Changing a nanobody against a Lysinibacillus group-specific protein

The target was a group-specific protein from Lysinibacillus, or possibly one domain of it: MLNIAIDEMKVEEIVREEAQKKVERAIIQHTLWDMNELSRQVCMSIPFIKDHFFYNEDFPKFKVGSKWLMPAQEAHDYVVKWLKRQSKQ

The starting nanobody, numbered sequentially along its chain, was: QVQLQESGGGSVQAGGSLRLSCVASGSIVSLLTMDWYRQAPGKQRELVAGIYSYGGTFYGDFVKGRFTISRDNAKNTVYLQMDSLKPEDTAVYYCAADLYGIYEPFEEYWGHGTQVTVSS

Folding the sequences together gives this model.
């Protein structure tokens, strides 16, 4: 098995580079929120968020490994519209 | 100020299709969503579909994939493609714009509505 260490370094470099590109694009275009930041920004507990809208298919979210990230402006607009619809019930 | 003008309504046989258009004029800088609602006589107005400024879409439960909301590249016109129409889809269809307000937290603008009639 020739060059296993070289192959491992190449794979690791490619994975790191792709992750960096995704983060950089998100920073340039949109601020990203994790679950804690989403909770702070919308003034709702994490359990409440998960129980009511987080898992809706139309909620803007990305799963990166085991972590959820949300484009801030899209998540903000979604929650604002969701709240307006709830208050009209 | 935003003004909305619906068009494309009319009469069609059950199973047919119609495409509604909503042309917005005025400033829509702070747009949250453009929505379609409908109201049949004696019923409450109900959501049909909406589209966020970022492009995400949502639908009322009764739509079940029969209708598609879209926006053209100019972002001044929103469409509702209605396929597999049923007599129960008969209603006045309204376009609405939901905006972040300057003096109020939110501002809503409504079109005058367009009649859709589906005959059996």

All structures and effects described here were computed, and none was measured in an experiment.

1. The first variant combined L32->I in CDR1 with Y100->R and E104->G in CDR3. L32 had rested against target D77 and K81, Y100 had hydrogen-bonded to target H76 and D77 and touched V80, and E104 had no lasting contact. The modelled interface improved, and this became the parent sequence. In a shifted pose, R100 formed a salt bridge with target D77 and touched Q73, I32 kept only D77, and binder Y54 reached the target's D58 backbone and P60. The new charge pair plausibly helped, though its effect was not isolated.

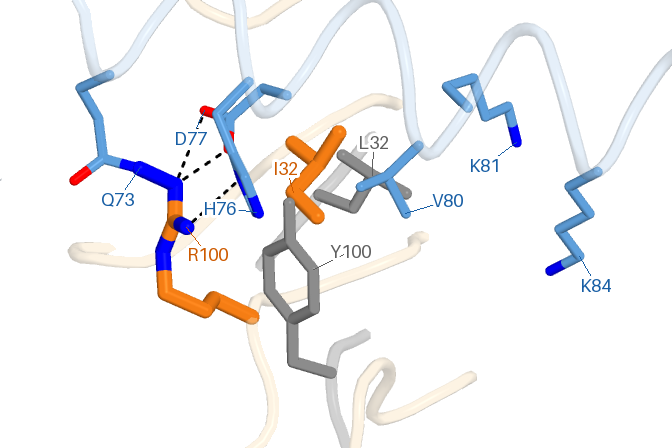
Y100->R and L32->I near target Q73, D77 and K81, with old side chains gray, new ones orange and target residues blue. In every panel, a dashed line is a polar contact in that particular model; the text counts only contacts that most of the models share.

2. Three aromatic residues were changed together: Y54->F and F58->I in CDR2, and F106->I. On the target, Y54 had hydrogen-bonded to the D58 backbone and lain against P60 and E74, F58 had touched K81 and R85, and F106 had covered V80 and K84. By the model, the variant was far less likely to bind. No reliable pose emerged, perhaps because a hydroxyl and two rings were lost at once.

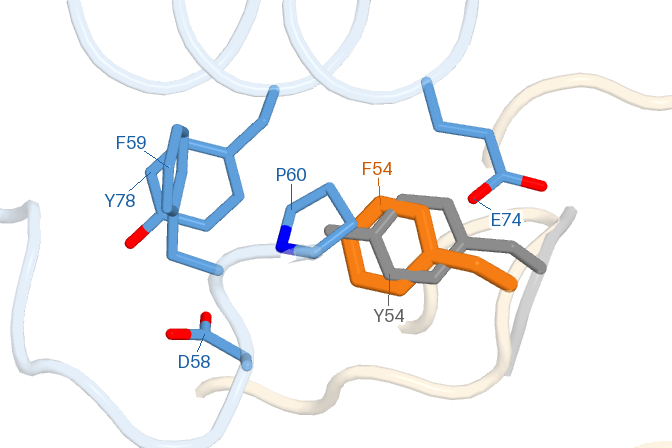
Y54->F beside target D58, P60 and E74.

3. Y52->F and T57->K both fell in CDR2, where Y52 had leaned on target Y78 and K81, and T57 had only grazed target D58. The modelled interface improved, so both changes entered the parent sequence. The contacts stayed the same and did not explain the gain. Position 52 apparently needed no hydroxyl, and lysine may have suited the nearby acid.

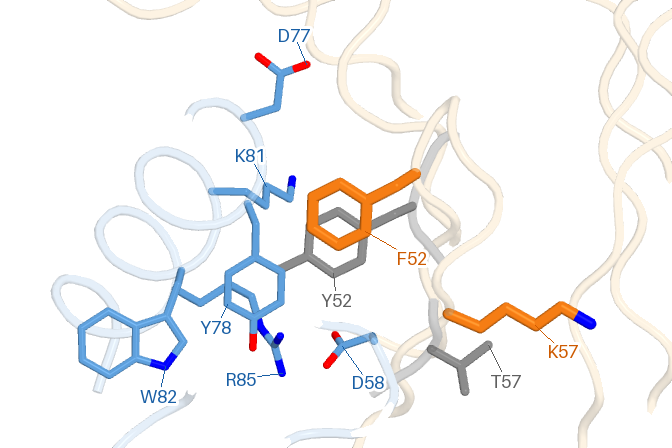
Y52->F and T57->K with target D58, Y78 and K81.

4. I28->T and S30->G altered CDR1 residues with no stable target contact, while F106->W enlarged the ring on target V80 and K84. The modelled interface deteriorated sharply. The nanobody moved, W106 only brushed target K84, and binder I32 and T33 lost their holds on target D77 and K81. Either the larger ring or a reshaped CDR1 could have been responsible.

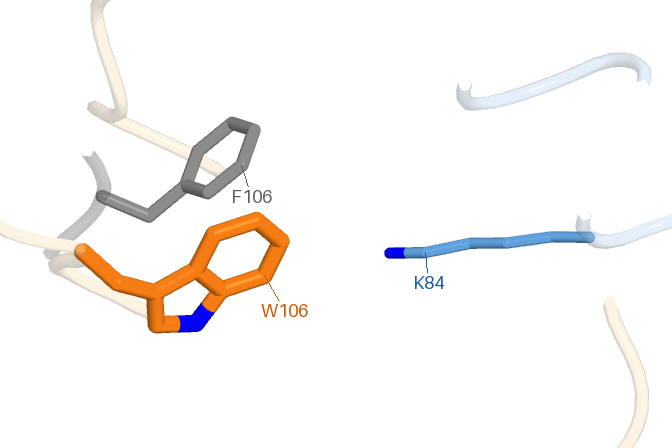
F106->W near target K84.

5. D35->N, R100->P and E108->Q replaced residues that had formed salt bridges with target K81, D77 and K84, respectively. This variant was much less likely to bind, by the model. It had no dependable pose. Removing three charge pairs was the likely cause, and proline may also have strained CDR3.

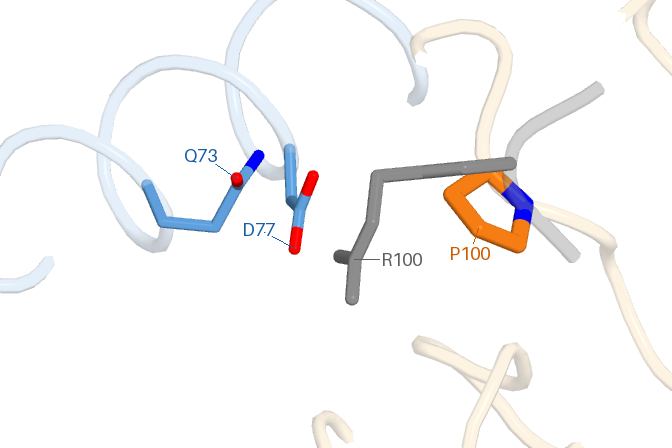
R100->P with target Q73 and D77.

6. Next came T33->V in CDR1, Y54->H and F58->L. T33 had hydrogen-bonded to target K81, Y54 had bridged target D58, P60 and E74, and F58 now touched only target R85. A large deterioration of the modelled interface followed, with no settled pose. Valine matches threonine in shape but lacks its hydroxyl, which may have mattered alongside the two smaller CDR2 side chains.

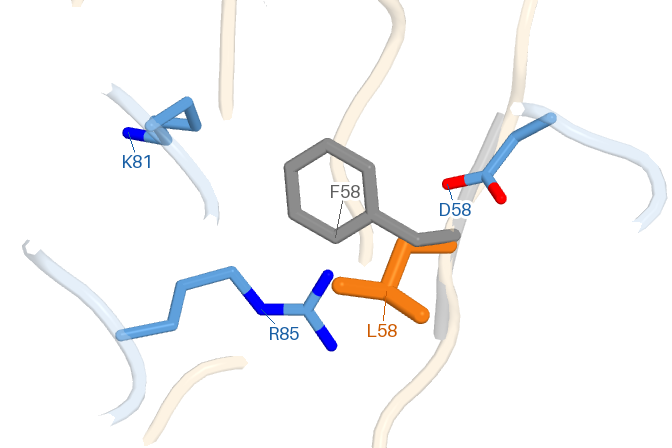
F58->L near target K81 and R85.

7. Y103->G removed a CDR3 side chain with no regular contact, and F106->W again replaced the ring on target V80 and K84. The modelled interface was about as good as before, and the parent sequence was kept. W106 spread over target D77, V80 and K81, while binder E108 lost its salt bridge to target K84. These effects may have cancelled, but tryptophan evidently could fit.

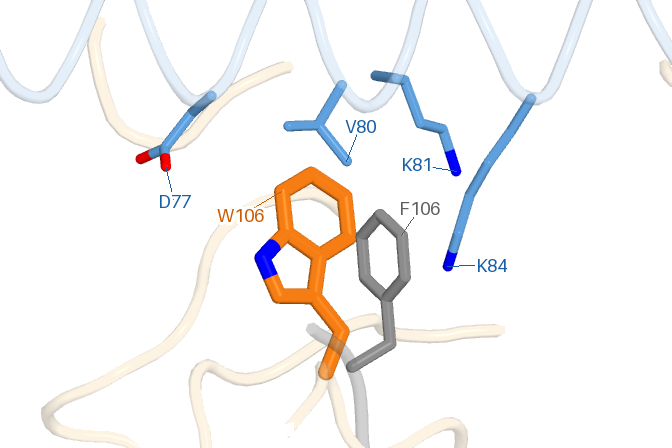
F106->W among target D77, V80, K81 and K84.

8. G56->S, F58->I and D98->R were made together. G56 had just skimmed target D58, F58 had touched target R85, and D98, in CDR3, had formed salt bridges with both target K81 and K84. The model made binding far less likely and could not place the nanobody with confidence. Arginine facing two lysines probably turned attraction into repulsion, although the other changes may have contributed.

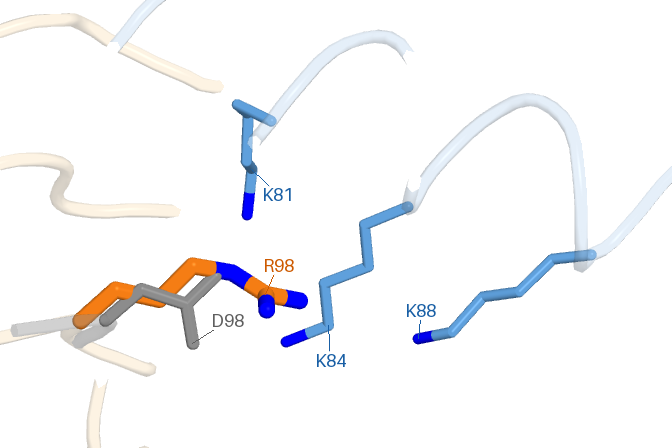
D98->R beside target K81, K84 and K88.

9. Y54->W, G56->I and F106->N changed the ring at target D58, P60 and E74, the glycine at the edge of D58, and the ring on V80 and K84. The modelled interface deteriorated greatly. No convincing pose remained. Added bulk may have crowded CDR2, and asparagine offered little nonpolar surface for the target's valine.

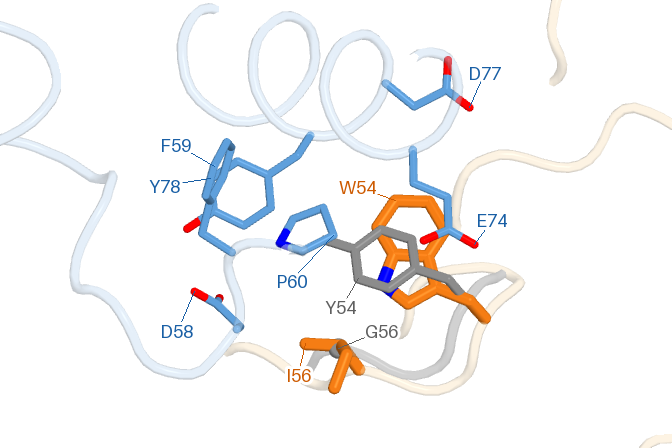
Y54->W and G56->I near target D58, P60 and E74.

10. This variant carried T33->N, D98->P and F106->Y. T33 and D98 had both held target K81, D98 had also paired with K84, and F106 had lain on V80 and K84. It was far less likely to bind, by the model. In a displaced pose, N33 hydrogen-bonded to target D77, P98 and Y106 made no lasting contact, and binder R100 and E108 lost their salt bridges. The charge network had apparently come apart.

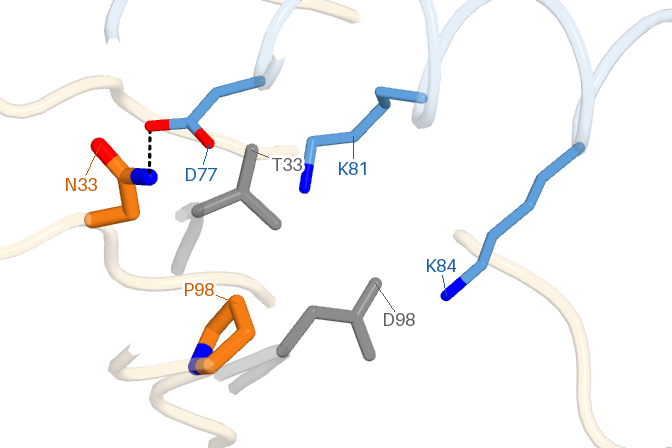
T33->N and D98->P with target D77, K81 and K84.

11. T33->I, Y54->V and D98->N replaced two partners of target K81 and the tyrosine that reached the target's D58 backbone. Here the modelled interface deteriorated severely, and no pose was trustworthy. Asparagine is close to aspartate in size but uncharged, and neither isoleucine nor valine has a side chain that can hydrogen-bond, so lost polar contacts were a likely cause.

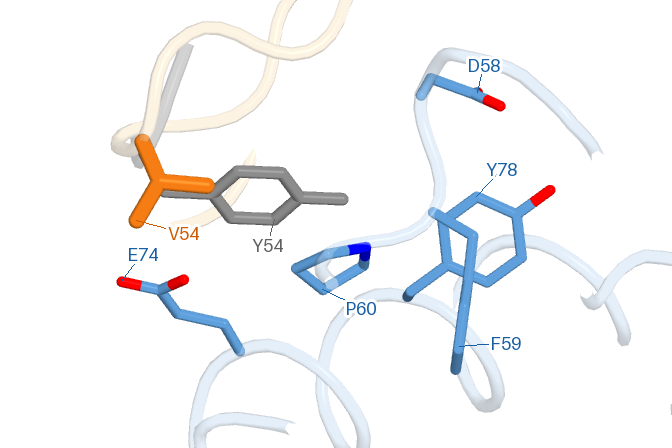
Y54->V near target D58, P60 and E74.

12. I32->L, K57->T and R100->Y restored three starting residues. I32 had touched target D77, K57 had grazed D58, and R100 had paired with D77 and touched Q73. By the model, binding became much less likely. The pose shifted, L32 lost steady contact, and Y100 lay on target H76 and V80. The result was consistent with a valuable salt bridge to target D77, without singling it out.

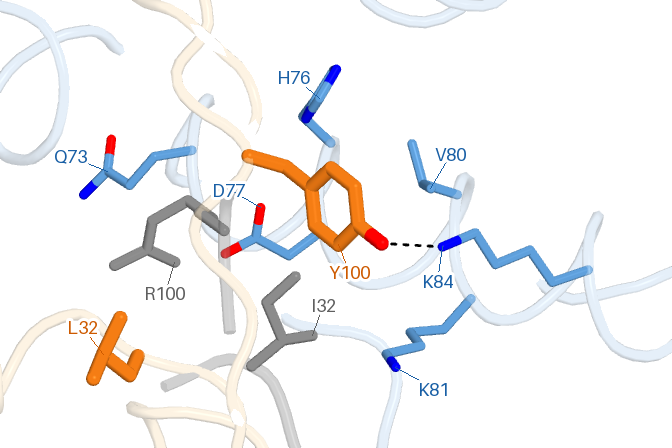
R100->Y and I32->L around target H76, D77 and V80.

13. T33->I, F52->I and F58->L put aliphatic side chains where the binder had met target K81, Y78 and R85. The modelled interface deteriorated heavily, leaving no credible pose. Flat rings may have suited the target's tyrosine and long basic side chains better than branched groups did, and the T33 hydroxyl was again missing.

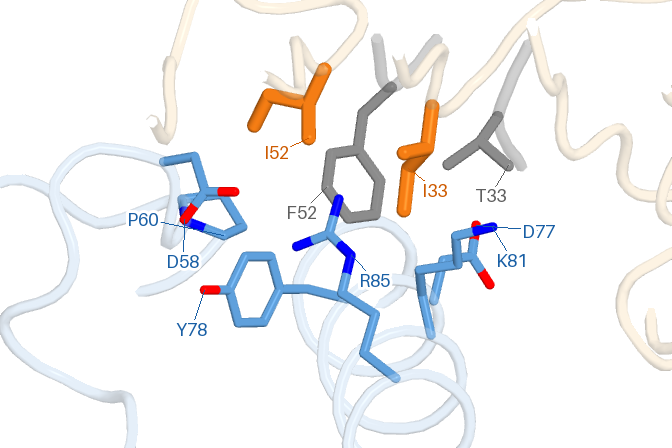
F52->I and T33->I near target Y78, K81 and R85.

14. I28->T, at a position without steady contact, was paired with F106->W at target V80 and K84. The variant proved far less likely to bind, by the model. As in variant 4, the nanobody moved and binder I32 and T33 let go of the target, while W106 touched only target V80. Since variant 7 had tolerated tryptophan, suspicion fell on I28->T, which may have disturbed the shape of CDR1.

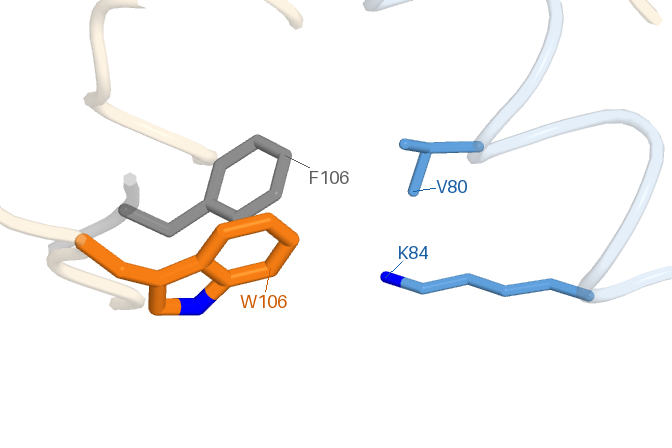
F106->W with target V80 and K84.

15. D35->E lengthened an acid paired with target K81, and K57->Y replaced the lysine at the fringe of target D58. The modelled interface deteriorated by a wide margin. E35 kept the salt bridge and Y57 still made only glancing contact, but binder T33 lost its hydrogen bond to target K81. The longer acid may have repositioned that lysine, or the missing charge at position 57 may have mattered.

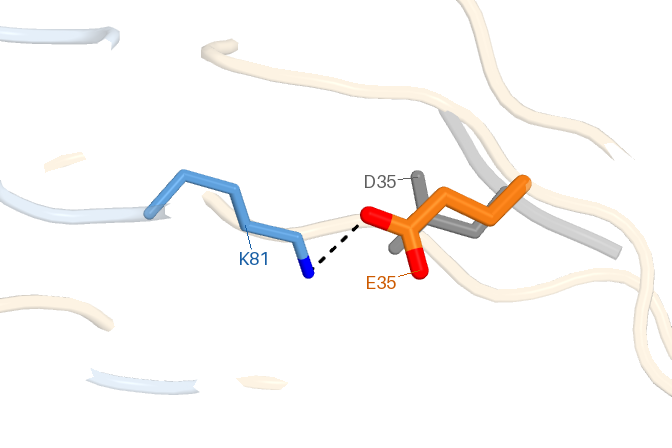
D35->E beside target K81.

16. K57->T removed the charge near target D58, and F106->Y added a hydroxyl to the ring on target V80 and K84. By the model, this variant was less likely to bind. T57 still skirted target D58, and Y106 kept K84 but lost V80. A hydroxyl may have been unwelcome near that valine, though the two effects could not be separated.

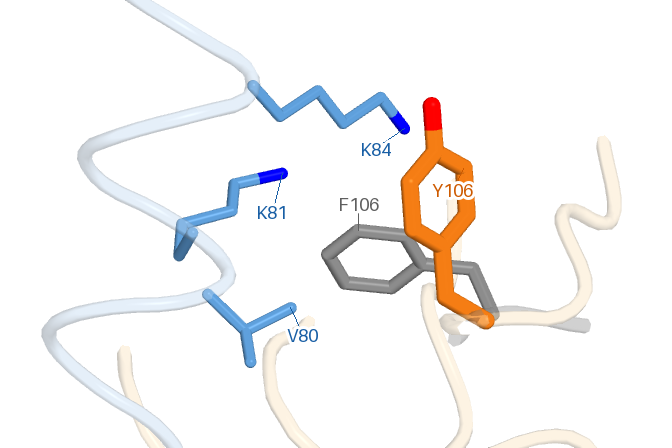
F106->Y near target V80, K81 and K84.

17. D35->W, F52->Y and Y54->R altered the salt bridge to target K81, the ring on Y78 and K81, and the contact with D58, P60 and E74. The modelled interface deteriorated drastically, with no clear pose. Y52 had been accommodated earlier, so the likelier causes were a bulky ring replacing the acid and the loss of Y54.

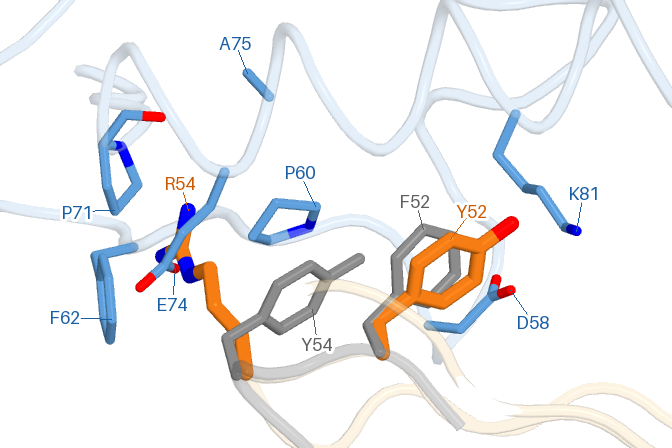
F52->Y and Y54->R with target D58, P60, E74 and K81.

18. Y54->K and G56->R placed positive charges where the binder had met target D58, and R100->N replaced the partner of target D77. Binding was far less likely, by the model, and no pose was well supported. Extra charge near the target's acids apparently could not make up for the lost ring and salt bridge.

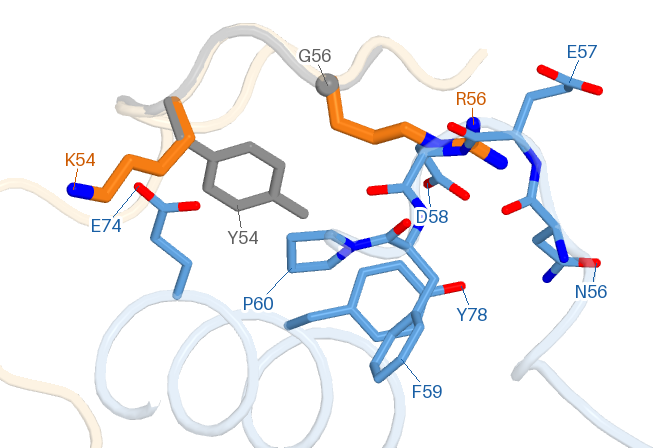
Y54->K and G56->R near target E57, D58 and E74.

19. V29->S and L31->I changed CDR1 residues with no consistent target contact, alongside F106->W at target V80 and K84. The modelled interface improved, and the variant became the parent sequence. S29 and I31 made no steady contact either, but W106 now covered target D77, V80, K81 and K84. The broader ring probably helped, yet its mixed history suggested that it depended on the surrounding loops.

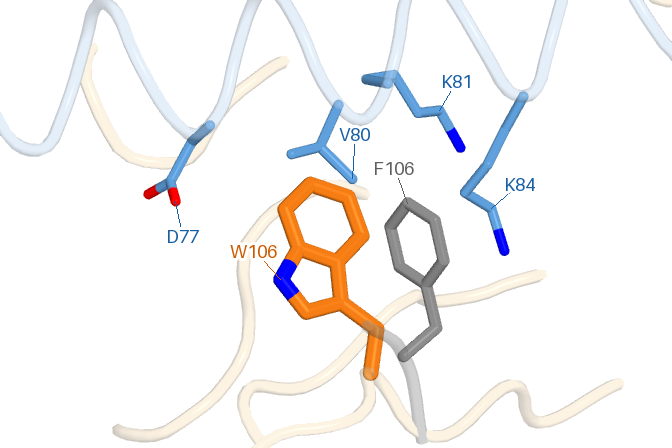
F106->W against target D77, V80, K81 and K84.

Variant 19 was the best design, carrying V29->S, L31->I, L32->I, Y52->F, T57->K, Y100->R, E104->G and F106->W. By the model it was far more likely to bind than the starting nanobody, although confidence in its interface was only moderate.

Its sequence was: QVQLQESGGGSVQAGGSLRLSCVASGSISSIITMDWYRQAPGKQRELVAGIFSYGGKFYGDFVKGRFTISRDNAKNTVYLQMDSLKPEDTAVYYCAADLRGIYGPWEEYWGHGTQVTVSS

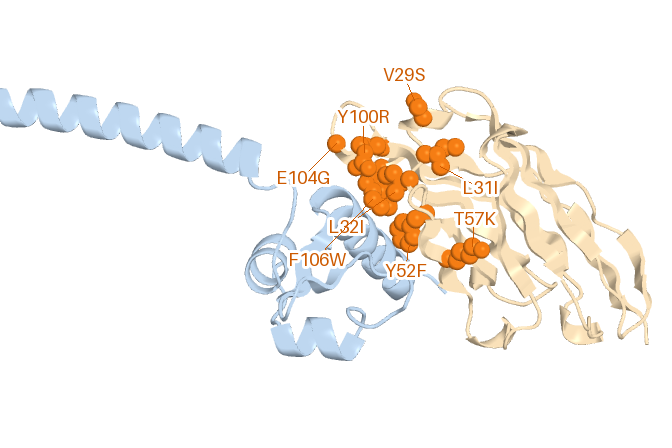
The final complex, with the target pale blue, the binder pale orange and side chains that differ from the start as orange spheres.

The predictions favored a binder that matched the charges along the target helix from Q73 to R85. Target K81 was central, held by the hydroxyl of binder T33 and the short acids D35 and D98. D98 also paired with target K84, binder R100 with target D77, and binder E108 finally with target K88.

Around these charges, the predictions favored rings: binder F52 on target Y78 and K81, F58 on K81 and R85, Y54 at P60, E74 and the D58 backbone, and tryptophan or phenylalanine at binder position 106 over V80 and K84. Binder I32 and framework L47 added nonpolar contact with target D77 and R85, respectively.

The changes to avoid, by the model, were neutralizing or reversing the paired charges, lengthening binder D35, replacing T33 or Y54, and trading the rings for smaller side chains. Binder I28 also seemed worth keeping despite its lack of target contact. Because every variant combined several changes, these preferences for individual positions remained inferences.